Designing a minibinder against kynurenine formamidase

Our starting design, a 94-residue minibinder, lays two strands against its target, kynurenine formamidase, and rests helices on the surface nearby. Everything said here about structures and binding outcomes comes from computed predictions, not measurements.

Target: MFGPGIVFDMTHKQDGEEIGVADLTNALSKIGVQLSPGTIAMIRTGRDRFQGQPDYWKLGTGVSAAATEWLIDHGVRVMGIDQWGWDLPFHHQIRRSKSEGRNDLFWAGHLVGRRKPYWHIEQLRGLDALPAQGFDVGIFPLRLKGASAAPARVVGFLYD

Starting design: HKRRLVDLSKDSIINFQGSEADREYNNADYDVVDILFNPEKFKQAMRFLDRALSSIMEAYAKKKGKEVEELDPEDLREVAKIWDRKAAKGKLSI

A model of the two together, with the target as the first chain:
């Protein structure tokens, strides 16, 4: 898997907040680019700074089902995030599920794939070393027999 | 001009999100669970990926008469295809 990368800066989002479609379109407007098919979307939350700490899995934002589907509908098949999970941390998901009376909101970003297949990469780091656009991304997974998840080396390619 | 590599992964996991028919199993193999949830085996897997990528890039560059730093986006796309073919043939395993 290889393609042009875009970094979506979401470092302003608080823990427990979702990343919605408006957050993605606002980020693109600030960069001054349009999303093209084959783009690899990198969601920068800044929570990679907590990797290795006991509470890492409890920290962060989450990409909403609507935002996930929006990326897929714009030709993004591979997307990544620099925190433990793609969706909101588990306790925020439970709280939202109970307050809204909807069990279908649990892992909602993951579950978009049941209708529209895609890849997401979790636990990235170092997105702050990338420009917002003008780089390529390569993903080199270890293929594990019978698995839908694998360790992967992810590399940004900067030119000049 | 020069190309620079930025490593974006330390503990990174890629997930395929698709229909049940697009996945080989609903349940992981024991070896899969052992690798994903054993920190030492996960680190070994990541070191293997680093060596394998470097080896494939170096071999490709040599075949093209280039230095590794001279590989352009089309070259790197071909390297990624070589990776996928080796993975499909089971030639990328620890």

The binder's first strand hydrogen-bonds to the backbone of target G156 and L158, and its second runs between target Y118–E122 and S148–A150. Its helices cover target F2, F140–L144 and P151–R153. We compare each mutant with the baseline, the best design so far.

Problem: True or false: R3D/I35E/L49F binds less tightly than the starting design.

Solution: True, predicted binding is far weaker. Originally, binder R3 lies against target F157 and Y159, while binder I35 and L49 meet target P151. The mutant has no reliable pose. New acids at largely nonpolar contacts may hurt, as may the larger ring.

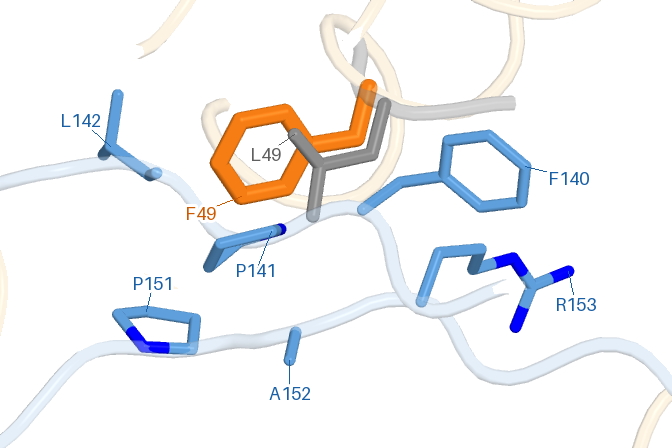
L49F near target L142, P151 and R153, with the old side chain gray, the new one orange and target residues blue. Dashes in these pictures mark polar contacts in a single prediction; some don't hold up in repeat predictions, and the text doesn't count them.

Problem: Relative to the baseline, is D11Y/I14L/L36F a tighter or a looser binder?

Solution: Tighter, as modelled. Binder Y11 reaches target Q51. Binder L14 keeps target M1, W119 and I121 but trades packing against A150 and A152 for I139 and P141. Binder F36 adds target A149 and A150. Fuller hydrophobic packing may help, though no single swap can claim the credit. This becomes the baseline.

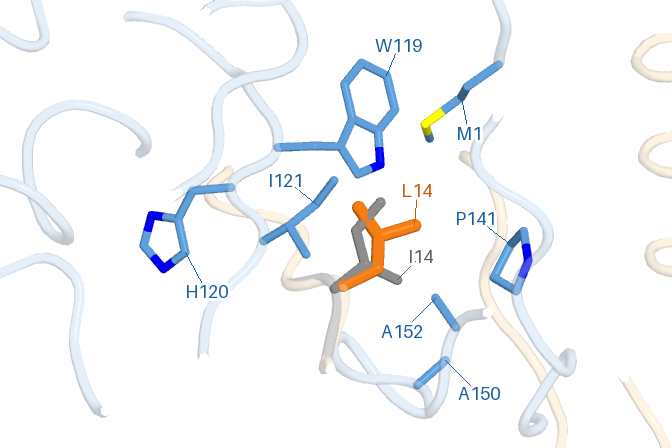
I14L among target M1, W119, I121 and P141.

Problem: If L8D/Y30M/W83V were the only difference from the baseline, would binding stay the same?

Solution: No, predicted binding falls sharply, and the mutant cannot be placed with confidence. In the baseline, binder L8 nestles against target L127, L130 and V154, binder W83 covers target F140 and P141, and binder Y30 makes no lasting contact. Removing large hydrophobic side chains together is a plausible cause.

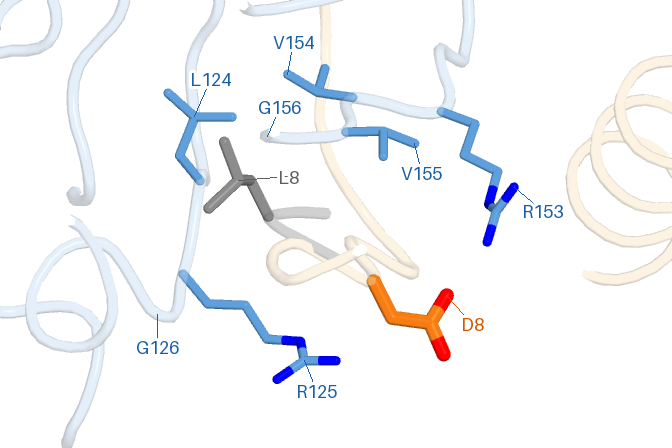
L8D, laid onto the earlier design's pose, near target R125, V154 and V155.

Problem: Could you say whether the binder attaches better after F36Y/L49R/A80L?

Solution: No, it is predicted to attach far less well, with no trustworthy pose. Binder L49 had met target L142, A152 and R153, so arginine might bring like charges together. The other swaps add a hydroxyl at a nonpolar contact and bulk near target F2, leaving the cause uncertain.

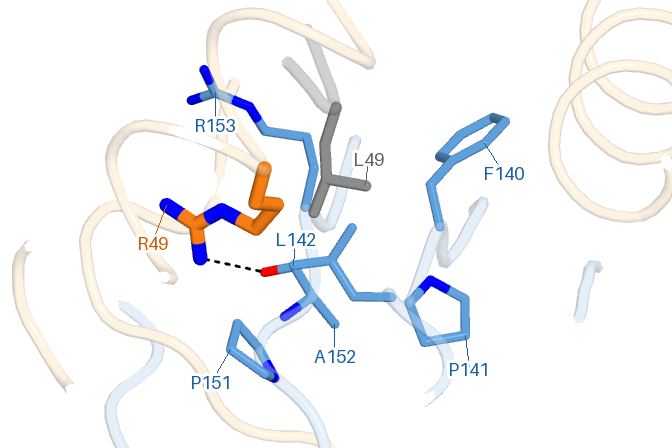
L49R beside target L142, A152 and R153.

Problem: Does S9V/A28S/A87V improve complementarity at the interface?

Solution: No, predicted binding is about unchanged. Binder V9 still touches target R153 and V154 but, lacking a hydroxyl, loses the hydrogen bond to V154. Binder V87 settles against target R143, while binder S28 finds no steady partner. Gains and losses may cancel, and the baseline stays.

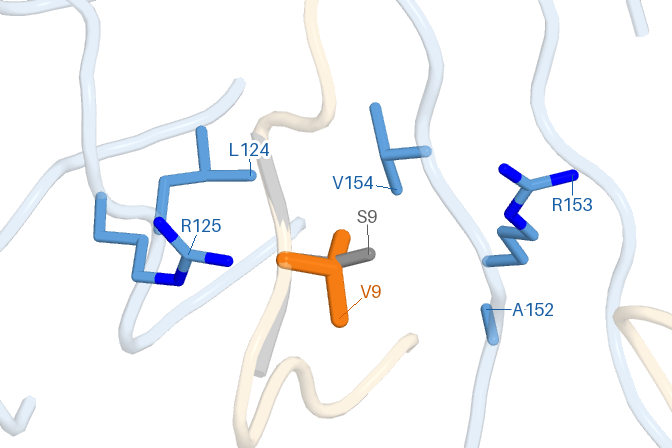
S9V beside target R153 and V154.

Problem: What is the binding outcome of R4I/L14F/R77W?

Solution: A predicted reduction. Binder I4 preserves the contacts with target L158, but binder F14 loses target I121, and binder W77 touches target F2 without arginine's hydrogen bond to its backbone. Either aromatic replacement may fit less well.

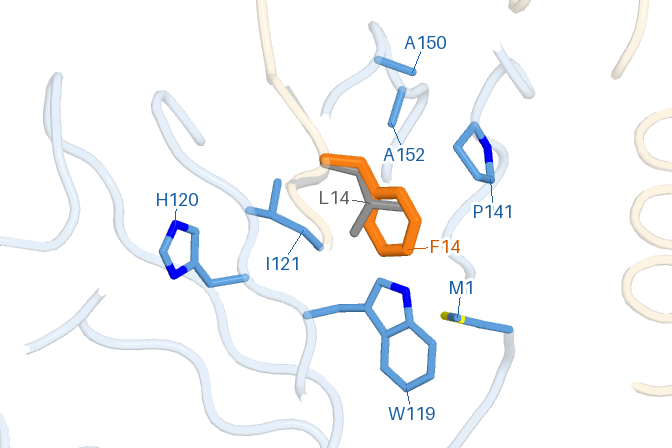
L14F among target M1, W119, I121 and P141.

Problem: True or false: S9Y/A28S/P73A binds less tightly than the baseline.

Solution: True, by prediction. Binder Y9 loses serine's packing and hydrogen bond with target V154, and binder A73 gives up proline's contact with target Y159. Binder S28 gains hydrogen bonds to the backbone of target R143 and K145, apparently too little compensation.

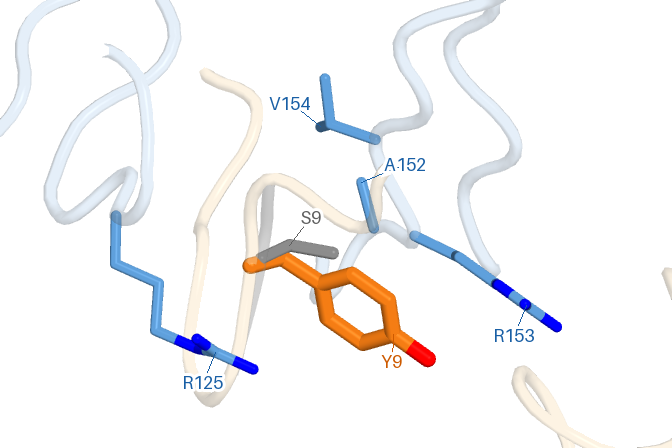
S9Y near target R153 and V154.

Problem: Is L8K/D29Q/F42I a tighter or a looser binder than the baseline?

Solution: Neither; computed affinity roughly matches, and we keep the baseline. Binder K8 rests against target R125, abandoning leucine's hydrophobic contacts and backbone hydrogen bonds. Binder I42 loses target P151, and binder Q29 has no stable contact. Despite gains elsewhere, the contacts do not readily explain this tolerance.

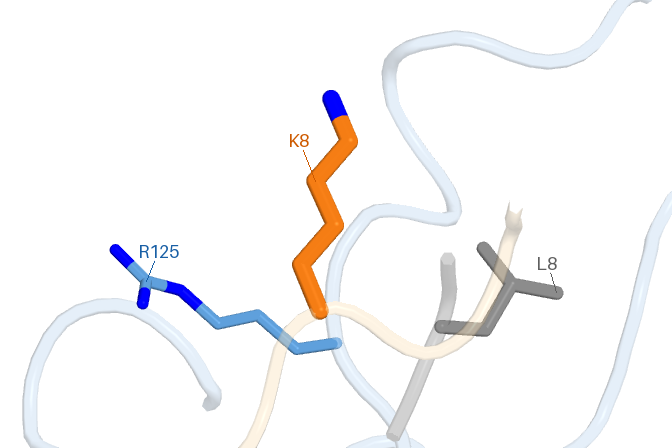
L8K beside target R125, with the old binder laid onto the new pose.

Problem: If only K2H/R4Y/I13T changed, would binding remain the same?

Solution: Yes, approximately, in the prediction. Binder Y4 and T13 retain their backbone hydrogen bonds to target L158 and E122, respectively, which need no particular side chain. Binder H2 bonds to target D160 and binder T13 touches target A150, without net benefit. The swaps are dropped.

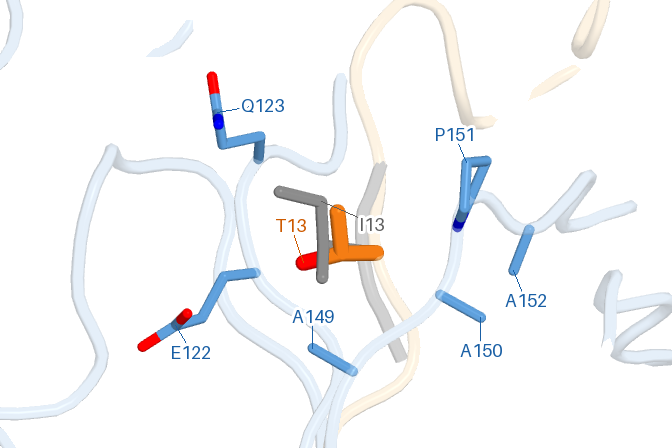
I13T near target E122 and A150.

Problem: Would you say the binder attaches better after L49F alone?

Solution: No, predicted attachment is far poorer. The ring keeps target L142 and R153 and gains P141 and P151, but loses A152. Binder M46 also loses target A152, and binder F36 loses target A150. Phenylalanine probably disturbs the surrounding packing, and could by itself account for the first mutant's decline.

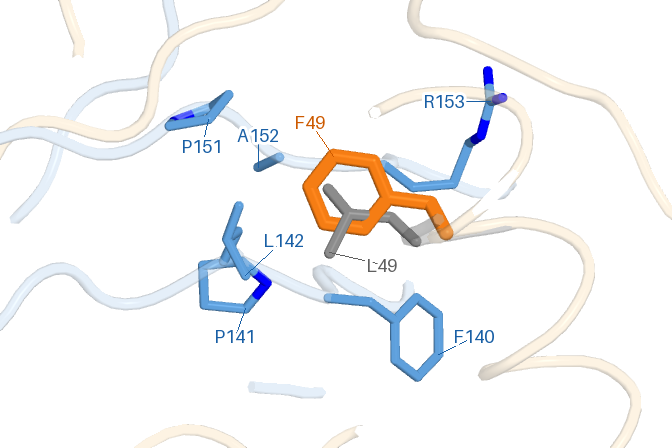
L49F among target P141, L142, P151 and R153.

Problem: Does H1R/L8W/M46W make the interface more complementary?

Solution: No, modelled binding worsens greatly. Binder W8 reaches target M42, L124 and V137 but loses V155 and the backbone bond to V154. Binder W46 keeps methionine's partners, and binder R1 loses target D160. The bulky tryptophans may strain the fit despite the new contacts.

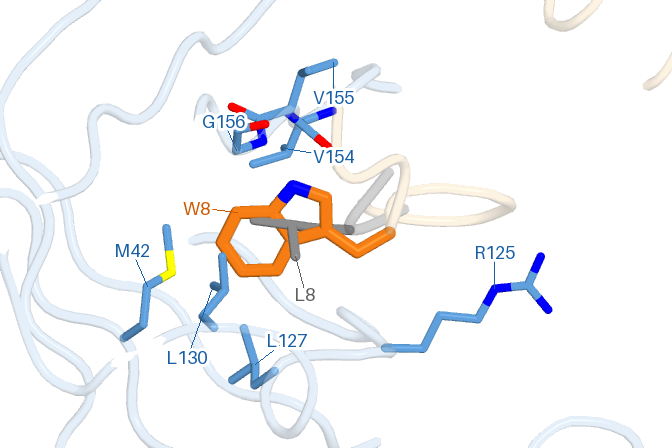
L8W among target M42, L127, L130 and V154.

Problem: What does Y30D do to binding?

Solution: It brings a predicted improvement. Neither tyrosine nor aspartate touches the target steadily, so the effect seems indirect. Elsewhere, binder A45 now meets target P151, and the backbones of binder A87 and L92 hydrogen-bond to target R143, perhaps reflecting a shift in how the helices sit. Y30D joins the baseline.

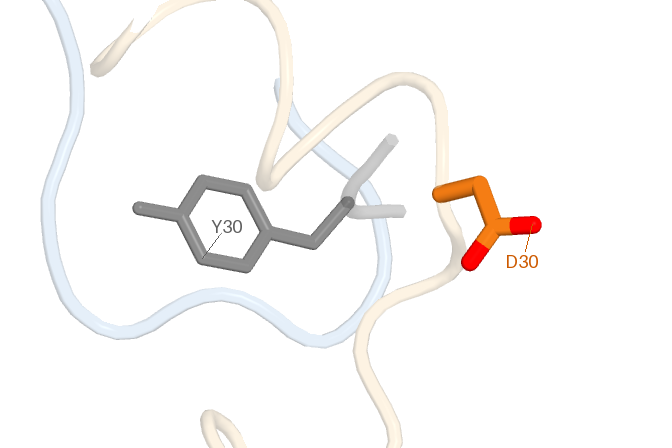
Y30D, with the old binder laid onto the new pose and no target residue near enough to draw.

Problem: True or false: H1G binds less tightly than this baseline.

Solution: False; predicted binding is roughly equal. Both residues merely graze target D160, so this terminal side chain probably matters little, although binder R3 loses target F157. We keep histidine.

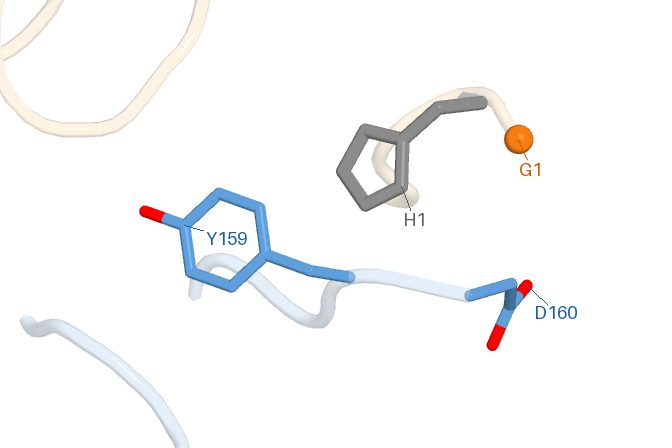
H1G near target Y159 and D160.

Problem: Compared with the baseline, is K10Y/F36G/L76W tighter or looser?

Solution: Looser, as computed. Binder Y10 gains target Q51, Q123 and R125, plus a hydrogen bond to G52. However, binder G36 surrenders all the ring's packing against target L144 and A149–P151, and binder W76 loses target Y159. The losses along the helices seem to outweigh the loop's gains.

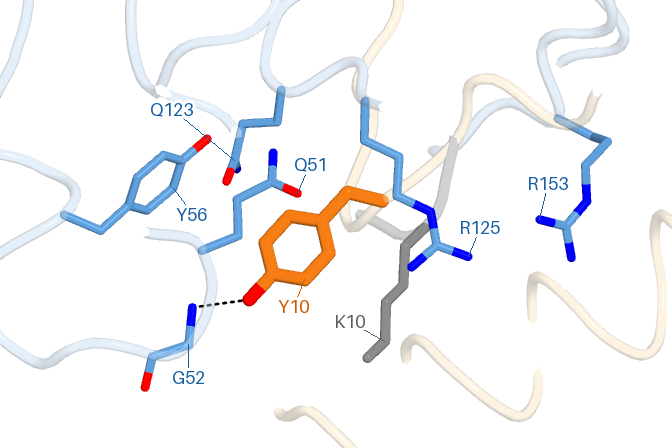
K10Y near target Q51, G52, Q123 and R125.

Problem: With S12A/F16L/Q17I as the only difference, would binding hold steady?

Solution: No, it is expected to decrease. Binder A12 loses serine's hydrogen bond to target Q123. Binder L16 keeps target W119 but no longer packs against P117 or S148, while binder I17 adds target G113 to glutamine's contacts. Losing the ring or the polar amide may be costly, but neither is tested alone.

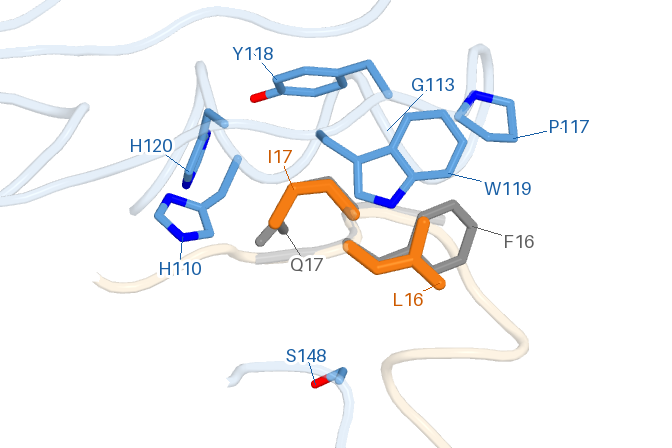
Q17I and F16L near target H110, P117, Y118 and W119.

Problem: Can you tell whether the binder attaches better after F36L?

Solution: No, it is predicted to attach about as before. Leucine keeps target A150 and P151 while losing L144 and A149. A smaller hydrophobic side chain apparently suffices, hinting that the gain from D11Y/I14L/L36F owes more to the other swaps. The baseline retains F36.

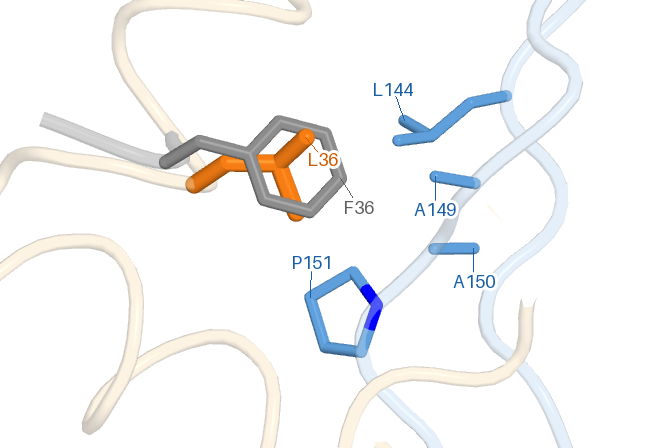
F36L beside target L144, A149, A150 and P151.

Problem: Does S12A/E24K/D84E improve the fit to the target?

Solution: Yes, predicted binding improves, and the swaps are kept. Binder E84, longer than aspartate, hydrogen-bonds to the backbone of target M1. Binder A12 again loses target Q123 but holds its backbone bond to A152. Binder K24 has no persistent contact, though nearby A28 gains a backbone bond to target G146. The new bonds may explain the gain, but no swap is isolated.

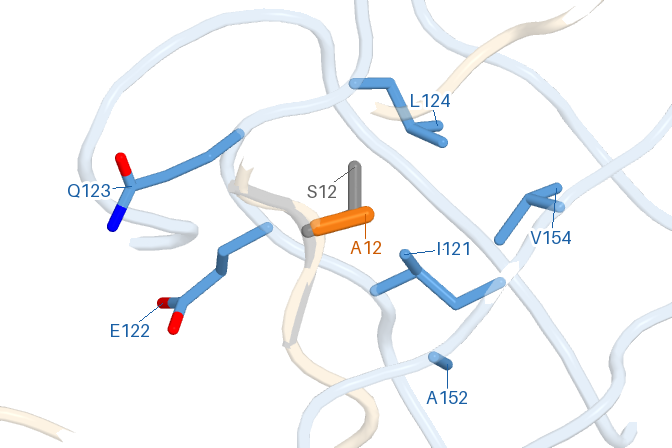
S12A near target Q123 and A152.

The best design overall carries D11Y/S12A/I14L/E24K/Y30D/L36F/D84E. It is predicted to bind far better than the start, with a confidently modelled interface.

Final design: HKRRLVDLSKYAILNFQGSEADRKYNNADDDVVDIFFNPEKFKQAMRFLDRALSSIMEAYAKKKGKEVEELDPEDLREVAKIWERKAAKGKLSI

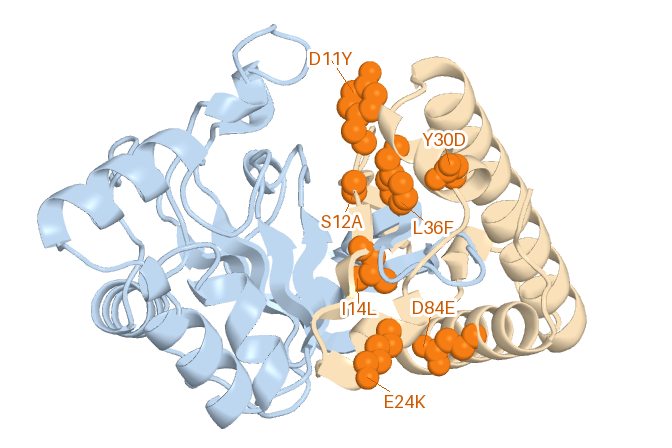
The final complex, with the target pale blue, the binder pale orange and side chains that differ from the start as orange spheres.

What, then, does this target want? The predictions favor backbone pairing through binder positions 4–8 and 12–17, supported by hydrophobic side chains of suitable size. The clearest preference is for leucine over phenylalanine at binder position 49, against target L142, A152 and R153. Binder position 36 accepts either beside target P151, and position 30 does better with aspartate than tyrosine despite making no steady contact.

With less certainty, since these swaps come in groups, the predictions favor binder L14 and F16 around target W119, binder Y11 by target Q51, binder W83 over target F140 and P141, and binder R77 and E84 bonding to the target's N-terminal backbone. They disfavor combinations that put arginine at binder position 49, strip position 36 to glycine, or place tryptophans at 8 and 46. Added bulk is best avoided where it costs existing packing or backbone hydrogen bonds.